# Side-chain chemistry of a nanobody against an ArsR-type helix-turn-helix protein

A surface that mixes nonpolar side chains, charges and exposed backbone poses a problem for a binder, which must cover the nonpolar parts without leaving polar groups stripped of water and unpaired. This was the problem facing a nanobody directed at an HTH arsR-type domain-containing protein from Actinomycetes. All structures and binding effects described here were predicted, and none was measured.

Target sequence: MLRTPTDETRLRILAWLKEPPAAADGVTADAVAERFSLPRPVAVTHLRLLEATGMLRTSRSAGRVRYHRDDVRIAEVARMFEKGW

Starting nanobody: EVQLQESGGGLVQAGGSLRLSCAASGSISSDDSMGWYRQAPGKQREVVAVISDGGSANYVDSVKGRFTISRDNAKNTVYLQMNSLKPEDTAVYYCNVISIVTIRLGEWGKGTLVTVSS

Backbone model:
Amino acid sequence: MLRTPTDETRLRILAWLKEPPAAADGVTADAVAERFSLPRPVAVTHLRLLEATGMLRTSRSAGRVRYHRDDVRIAEVARMFEKGW
Amino acid sequence: EVQLQESGGGLVQAGGSLRLSCAASGSISSDDSMGWYRQAPGKQREVVAVISDGGSANYVDSVKGRFTISRDNAKNTVYLQMNSLKPEDTAVYYCNVISIVTIRLGEWGKGTLVTVSS
Repeated sequence: MLRTPTDETRLRILAWLKEPPAAADGVTADAVAERFSLPRPVAVTHLRLLEATGMLRTSRSAGRVRYHRDDVRIAEVARMFEKGW
Repeated sequence: EVQLQESGGGLVQAGGSLRLSCAASGSISSDDSMGWYRQAPGKQREVVAVISDGGSANYVDSVKGRFTISRDNAKNTVYLQMNSLKPEDTAVYYCNVISIVTIRLGEWGKGTLVTVSS
């Protein structure tokens, strides 16, 4: 079974990350919480799940964690599980 | 159903350049990315480069600065410009459509062979 981010909110986060400037700069947990009207701990939970599945990578900028869509990693995961297990 | 046809491979000396093309038949979703993969003899097929529907390109470290992925949406075609080729780049190159949201690939084409001699 391919593990995917099937939750509606996580899919919306991934879709948002296609758009500039989020696509270029990444997003913080605070930005996600504001964008989707979520409590910050809920936003962090979604982001950590996306990171754990390989959909996001993190970087540190100005002392803040930013989450970036990792399209190369997503493409590798899609290849790894294309034939099933 | 998207069918993909890779072309542009060949034999080239180290330091040379090649441009690969990937023609897609049918419609590619506006949400889909396109990617190039390669498979060297005895190795797993690996991702090389990915380009989003908006044109954002991402590369694996081993090709960054040498390879450029681009797309021409009017021609439904994706390109891989490969410069400063090394013998380690020898592989069959494949393109595919990648659903970033569902983490799924389309069907593979036949690929195009790139051989880099020293």

Numbering is sequential along each chain and follows no antibody scheme. In the starting model, framework residues Y37, R45, V47 and W108 met the target around A75, R79 and E82. D31 in CDR1 and D53 in CDR2 formed salt bridges with target K18, while CDR3 supplied nonpolar packing. Each round applied mutations to the best design so far.

## Round 1: N58S, I98P and I103F

N58 in CDR2 grazed target D71 and V72. In CDR3, I98 packed on target A75, and I103 on target L2, M55, V77 and A78. In a word, the prediction for these mutations was worse, and by a wide margin. No reliable complex emerged, so they were dropped. Proline may have distorted CDR3, but the three effects could not be separated.

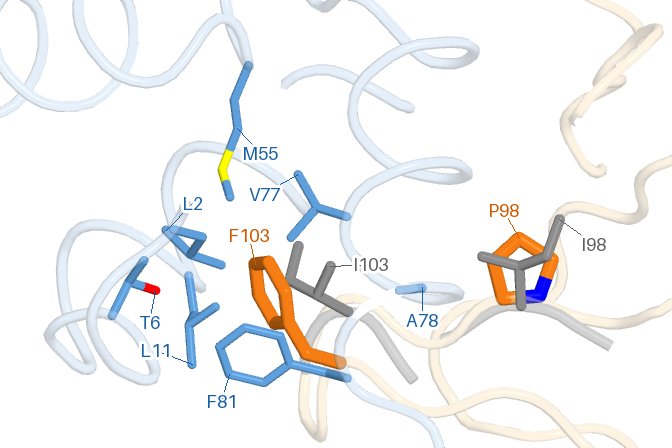
I103F and I98P near target M55, V77 and A78, with old side chains gray, new ones orange and target residues blue. Here and below, any dashes link polar atoms that lie close in one sampled model; the text follows the consensus of the predictions, so the two can differ.

## Round 2: S33I, N58S and I103R

S33 in CDR1 had no stable contact, N58 lay at the edge of the interface, and I103 occupied its nonpolar patch. With these mutations, the models indicated, binding would probably be improved, and all three were kept.

I33 packed on target D71 and I74, while S58 only brushed V72. R103 lay against target T4, P5 and W85 and hydrogen-bonded to the W85 backbone. Added packing and arginine's long polar reach were both plausible contributors.

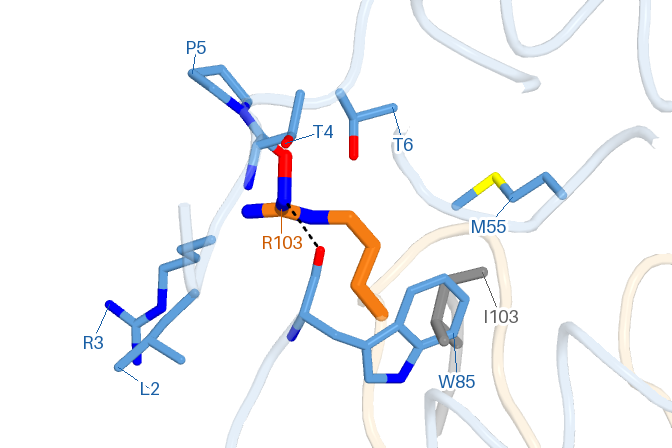
I103R with target T4, P5, M55 and W85.

## Round 3: V50K and R103T

V50 in CDR2 packed on target D71 and V72, and R103 engaged target T4, P5 and W85. In simulations, the variant bound far less favorably than the best design so far and was discarded. It had no dependable pose. Lysine might have crowded valine's space, or threonine might have been too short to replace arginine.

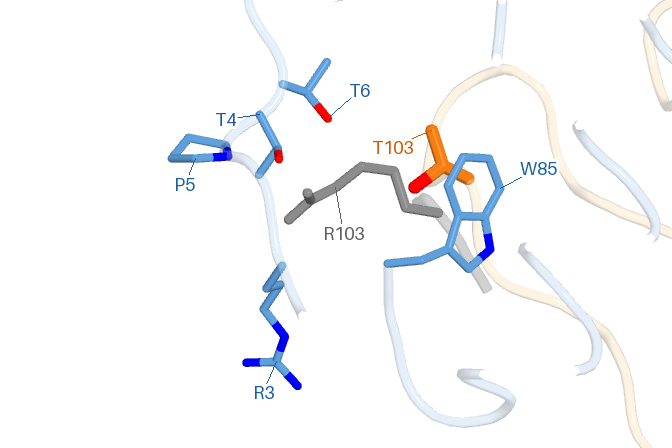
R103T, laid onto the earlier design's pose, with target T4, P5 and W85.

## Round 4: S30Q and R103Y

S30 in CDR1 hydrogen-bonded to target K18 through its backbone, and R103 bonded to the backbone of target W85. The predicted effect on binding was negative, so neither mutation was retained.

Q30 preserved the K18 bond. Y103 packed on target P5 and M55 but lost the W85 bonds, which made it the likelier cause.

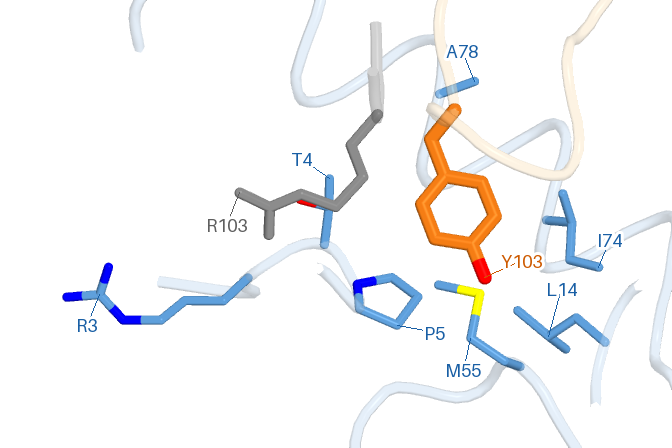
R103Y with target P5, M55 and A78.

## Round 5: I100L

I100 in CDR3 by then only skimmed target L11, L14, R69, I74 and W85. The variant's computed affinity came out ahead, and it became the best design so far.

L100 packed on target M55 and I74, and the backbones of L100 and V101 gained hydrogen bonds to target T6. V101 also packed on target L11. Moving the side-chain branch away from the backbone probably let the loop settle closer, outweighing the loss of the D31 salt bridge to target K18 and some R103 contacts.

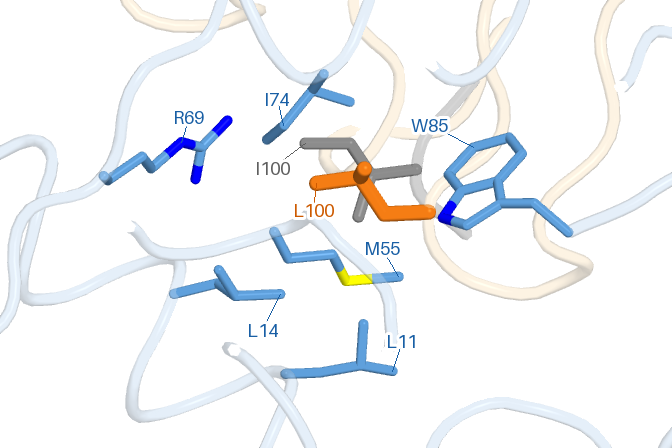
I100L with target L11, M55 and I74.

## Round 6: V50G and V101T

V50 rested on target D71 and V72, while V101 in CDR3 bonded to target T6 and packed on L11. These mutations sharply lowered the predicted affinity and were rejected. No credible pose was found. Glycine removes a side chain and threonine replaces a methyl with a hydroxyl, so either could have weakened nonpolar packing.

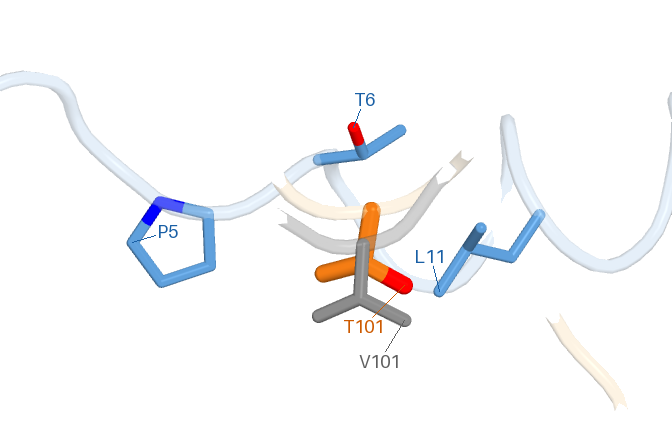
V101T, laid onto the earlier design's pose, with target P5, T6 and L11.

## Round 7: V50L

This mutation added one carbon to the side chain lying on target D71 and V72. The prediction was much worse, and valine stayed. Even this conservative change, made alone, left no trustworthy pose. Together with the lysine and glycine variants, it suggested a close requirement for valine's size and shape.

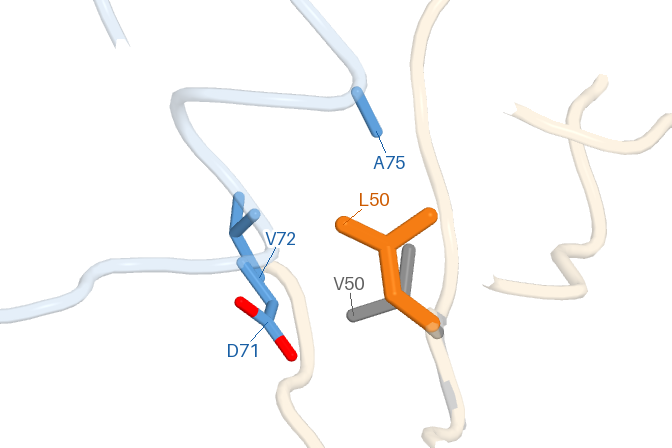
V50L, laid onto the earlier design's pose, with target D71, V72 and A75.

## Round 8: T102I and R104D

In CDR3, T102 grazed target R3, and R104 hydrogen-bonded to the backbone of target K83. Were both replaced, modelled binding would probably be severely compromised, so the pair was set aside.

I102 remained peripheral. D104 formed a salt bridge with target R3, but the K83 bond disappeared, as did W108's packing on target E82. An exposed charge pair may have been poor compensation.

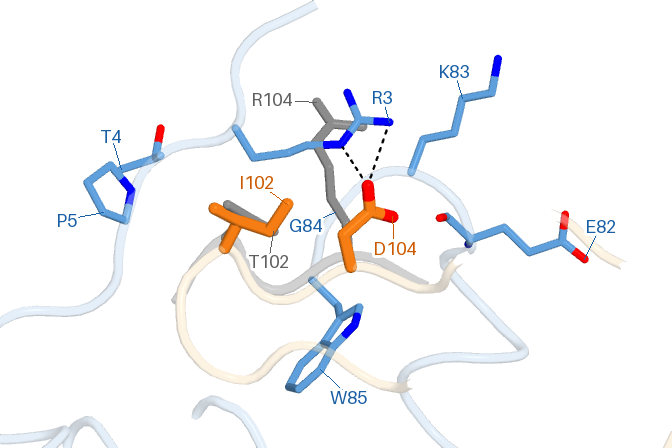
R104D and T102I with target R3, E82 and K83.

## Round 9: L100I and R104T

L100 packed on target M55 and I74 and bonded to T6, while R104 bonded to the target K83 backbone. The simulated variant bound far less favorably and was not carried forward.

I100 again made only glancing contacts, and V101 lost its backbone pairing with target T6 and its packing on L11. T104 packed on target K83 without the hydrogen bond. Reversing round 5 probably explained part of the decline.

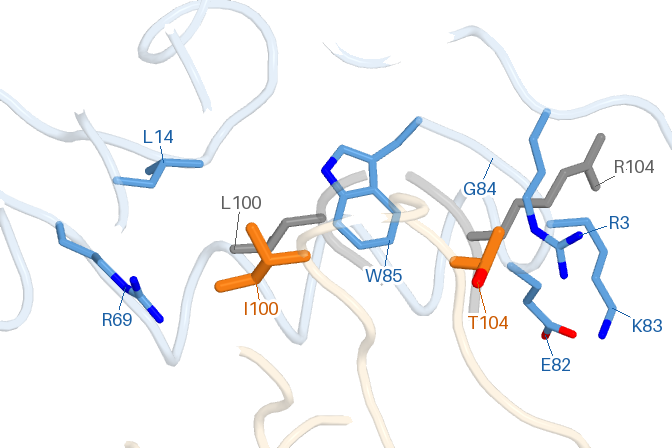
L100I and R104T with target L14, R69 and K83.

## Round 10: S52N

S52 in CDR2 lightly touched target K18, R69 and D71. The computed effect on binding was about neutral, and serine was retained. N52 packed on target K18, and D53 regained its salt bridge to that lysine. These polar groups may have gained little by exchanging water for one another.

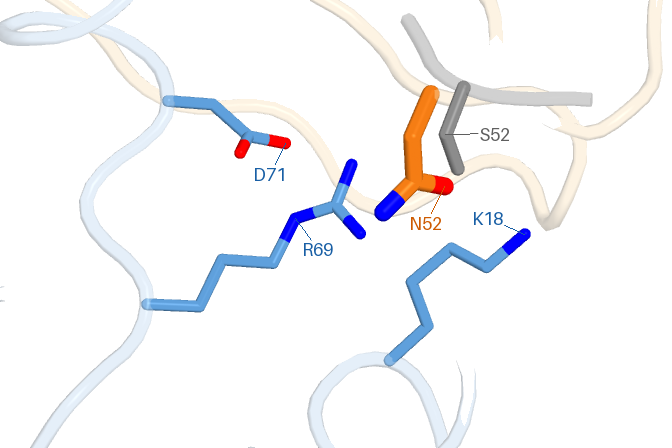
S52N with target K18, R69 and D71.

## Round 11: G54D, V101M and T102D

G54 in CDR2 had no steady partner, V101 engaged target T6 and L11, and T102 brushed target R3. Predicted affinity came out far behind, and the mutations were abandoned.

M101 packed on target A15 instead, and neither aspartate made a firm contact. R103 gained a salt bridge with target E8, but the T6 bonds of positions 100 and 101 vanished, along with Y37's hold on target A75. The binder had apparently shifted.

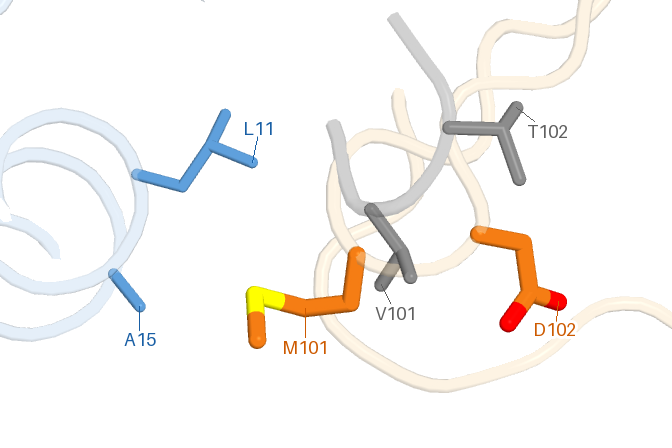
V101M and T102D with target L11 and A15, the old binder laid onto the new pose.

## Round 12: S58R and T102I

S58 and T102 made only marginal contact with target V72 and R3, respectively. The pair raised the predicted affinity, and both mutations were adopted.

R58 merely grazed target A23 and V72, and I102 had no stable contact. Elsewhere, R103 recovered a hydrogen bond to the target W85 backbone, while L100 lost its packing on target I74. The contacts did not clearly explain the gain. The presence of T102I here did, however, point toward R104D as the liability in round 8.

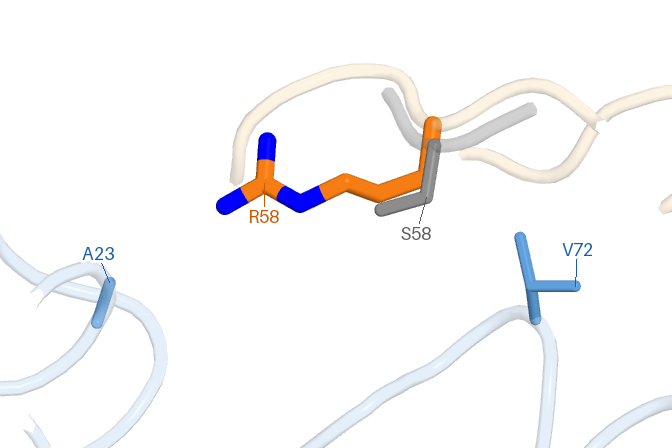
S58R with target A23 and V72.

## Round 13: I33L and S99L

I33 packed on target D71 and I74, and S99 in CDR3 brushed target W85. The computed verdict was worse, and both mutations were dropped.

The leucines kept the same partners, but V50 lost its packing on target V72 and D53 its backbone bond to target K18. A small displacement of CDR2 may have cost more than new salt bridges to target K18 and K83 returned.

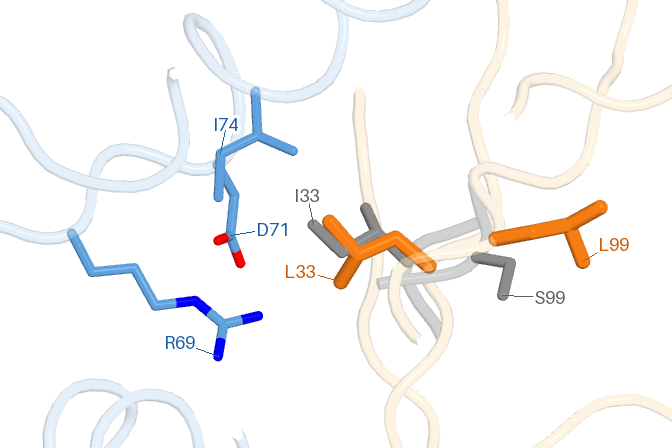
I33L and S99L with target R69, D71 and I74.

## Round 14: S52N, R58S and R104D

S52 lay loosely beside target K18, R69 and D71, R58 grazed target A23 and V72, and R104 now packed on target K83. With these mutations, modelled binding would probably be compromised, so none was kept.

N52 packed on target K18 and hydrogen-bonded to D71, S58 brushed V72, and D104 still packed on K83. W108 again lost its packing on target E82. Since S52N alone had been neutral earlier, the other two were the likelier causes.

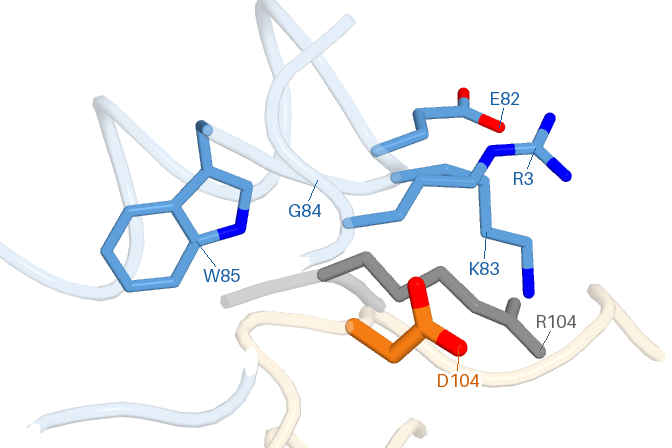
R104D with target R3, E82 and K83.

## Round 15: R58S, S99N and R104D

R58 lightly touched target A23 and V72, S99 skimmed target W85, and R104 rested on target K83. In simulations, this variant bound far less favorably and was rejected.

Neither S58 nor N99 held a contact. D104 formed a salt bridge with target K83, but W108's packing on target E82 and D53's backbone bond to target K18 were lost. Charge pairing apparently could not offset the wider loosening.

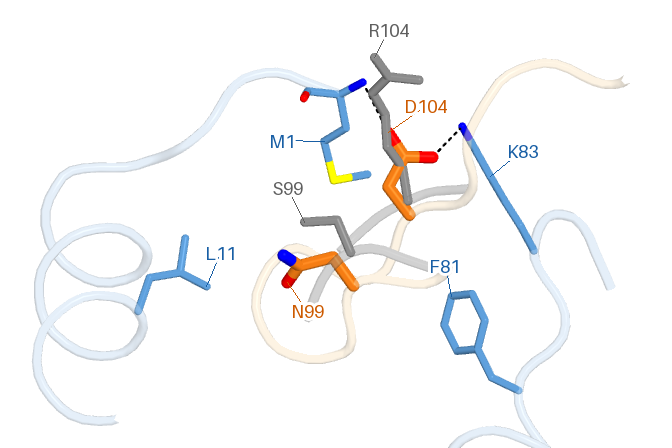
R104D and S99N with target F81 and K83, the old binder laid onto the new pose.

## Round 16: S52N, S99N and R104D

S52 sat loosely near target K18, S99 grazed target W85, and R104 packed on target K83. The predicted effect was negative, and the best design so far stood.

N52 packed on target K18, while N99 had no steady partner. D104 formed a salt bridge with target R3 and bonded to the G84 backbone. However, Y37 lost its hydrogen bond to target A75 and L100 its packing on target M55, suggesting that local gains came at the expense of the overall fit.

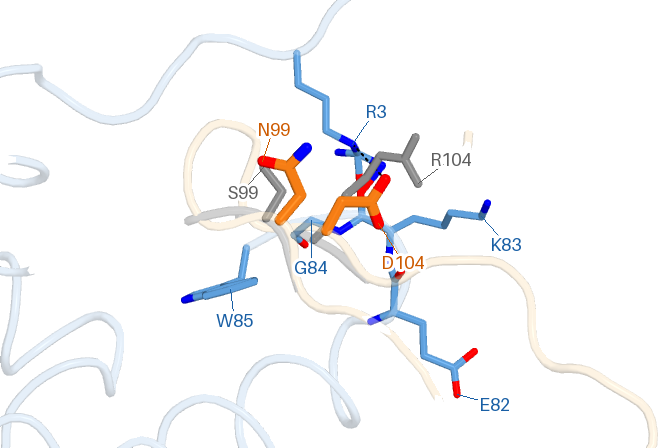
R104D and S99N with target R3, K83 and G84.

## The final design

The best design overall came from round 12 and differed from the start by S33I, N58R, I100L, T102I and I103R. It was predicted to bind far better than the starting nanobody, with a confidently modelled interface.

Final nanobody: EVQLQESGGGLVQAGGSLRLSCAASGSISSDDIMGWYRQAPGKQREVVAVISDGGSARYVDSVKGRFTISRDNAKNTVYLQMNSLKPEDTAVYYCNVISLVIRRLGEWGKGTLVTVSS

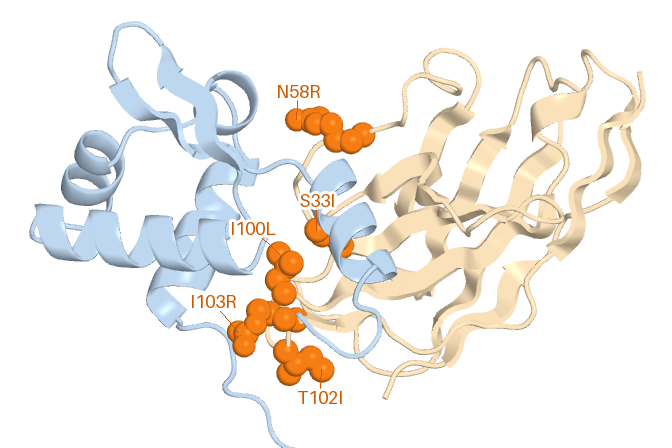
The final complex, with the target pale blue, the binder pale orange and side chains that differ from the start as orange spheres.

## What the target wants from a binder

The predictions favored close packing along the target helix from D71 to R79, supplied by binder I33, Y37, V47, V50, I98 and L105, with W108 on target E82. Position 50 appeared to need compact, branched valine. In CDR3, they favored leucine over isoleucine at 100, against target M55, and valine at 101, against target L11, with both backbones bonded to target T6. Long, hydrogen-bonding arginine was favored at 103, reaching target T4, T6 and W85, and at 104, beside target K83, although neither position was varied alone. R58 and I102 were favored as a pair, for unclear reasons.

The predictions argued against resizing position 50, displacing CDR3 from target T6, or placing aspartate at 104, a mutation that appeared only in combinations but always in poorer ones. Extra salt bridges to target R3, K18 or K83 brought no predicted improvement and were not worth trading for packing or backbone hydrogen bonds.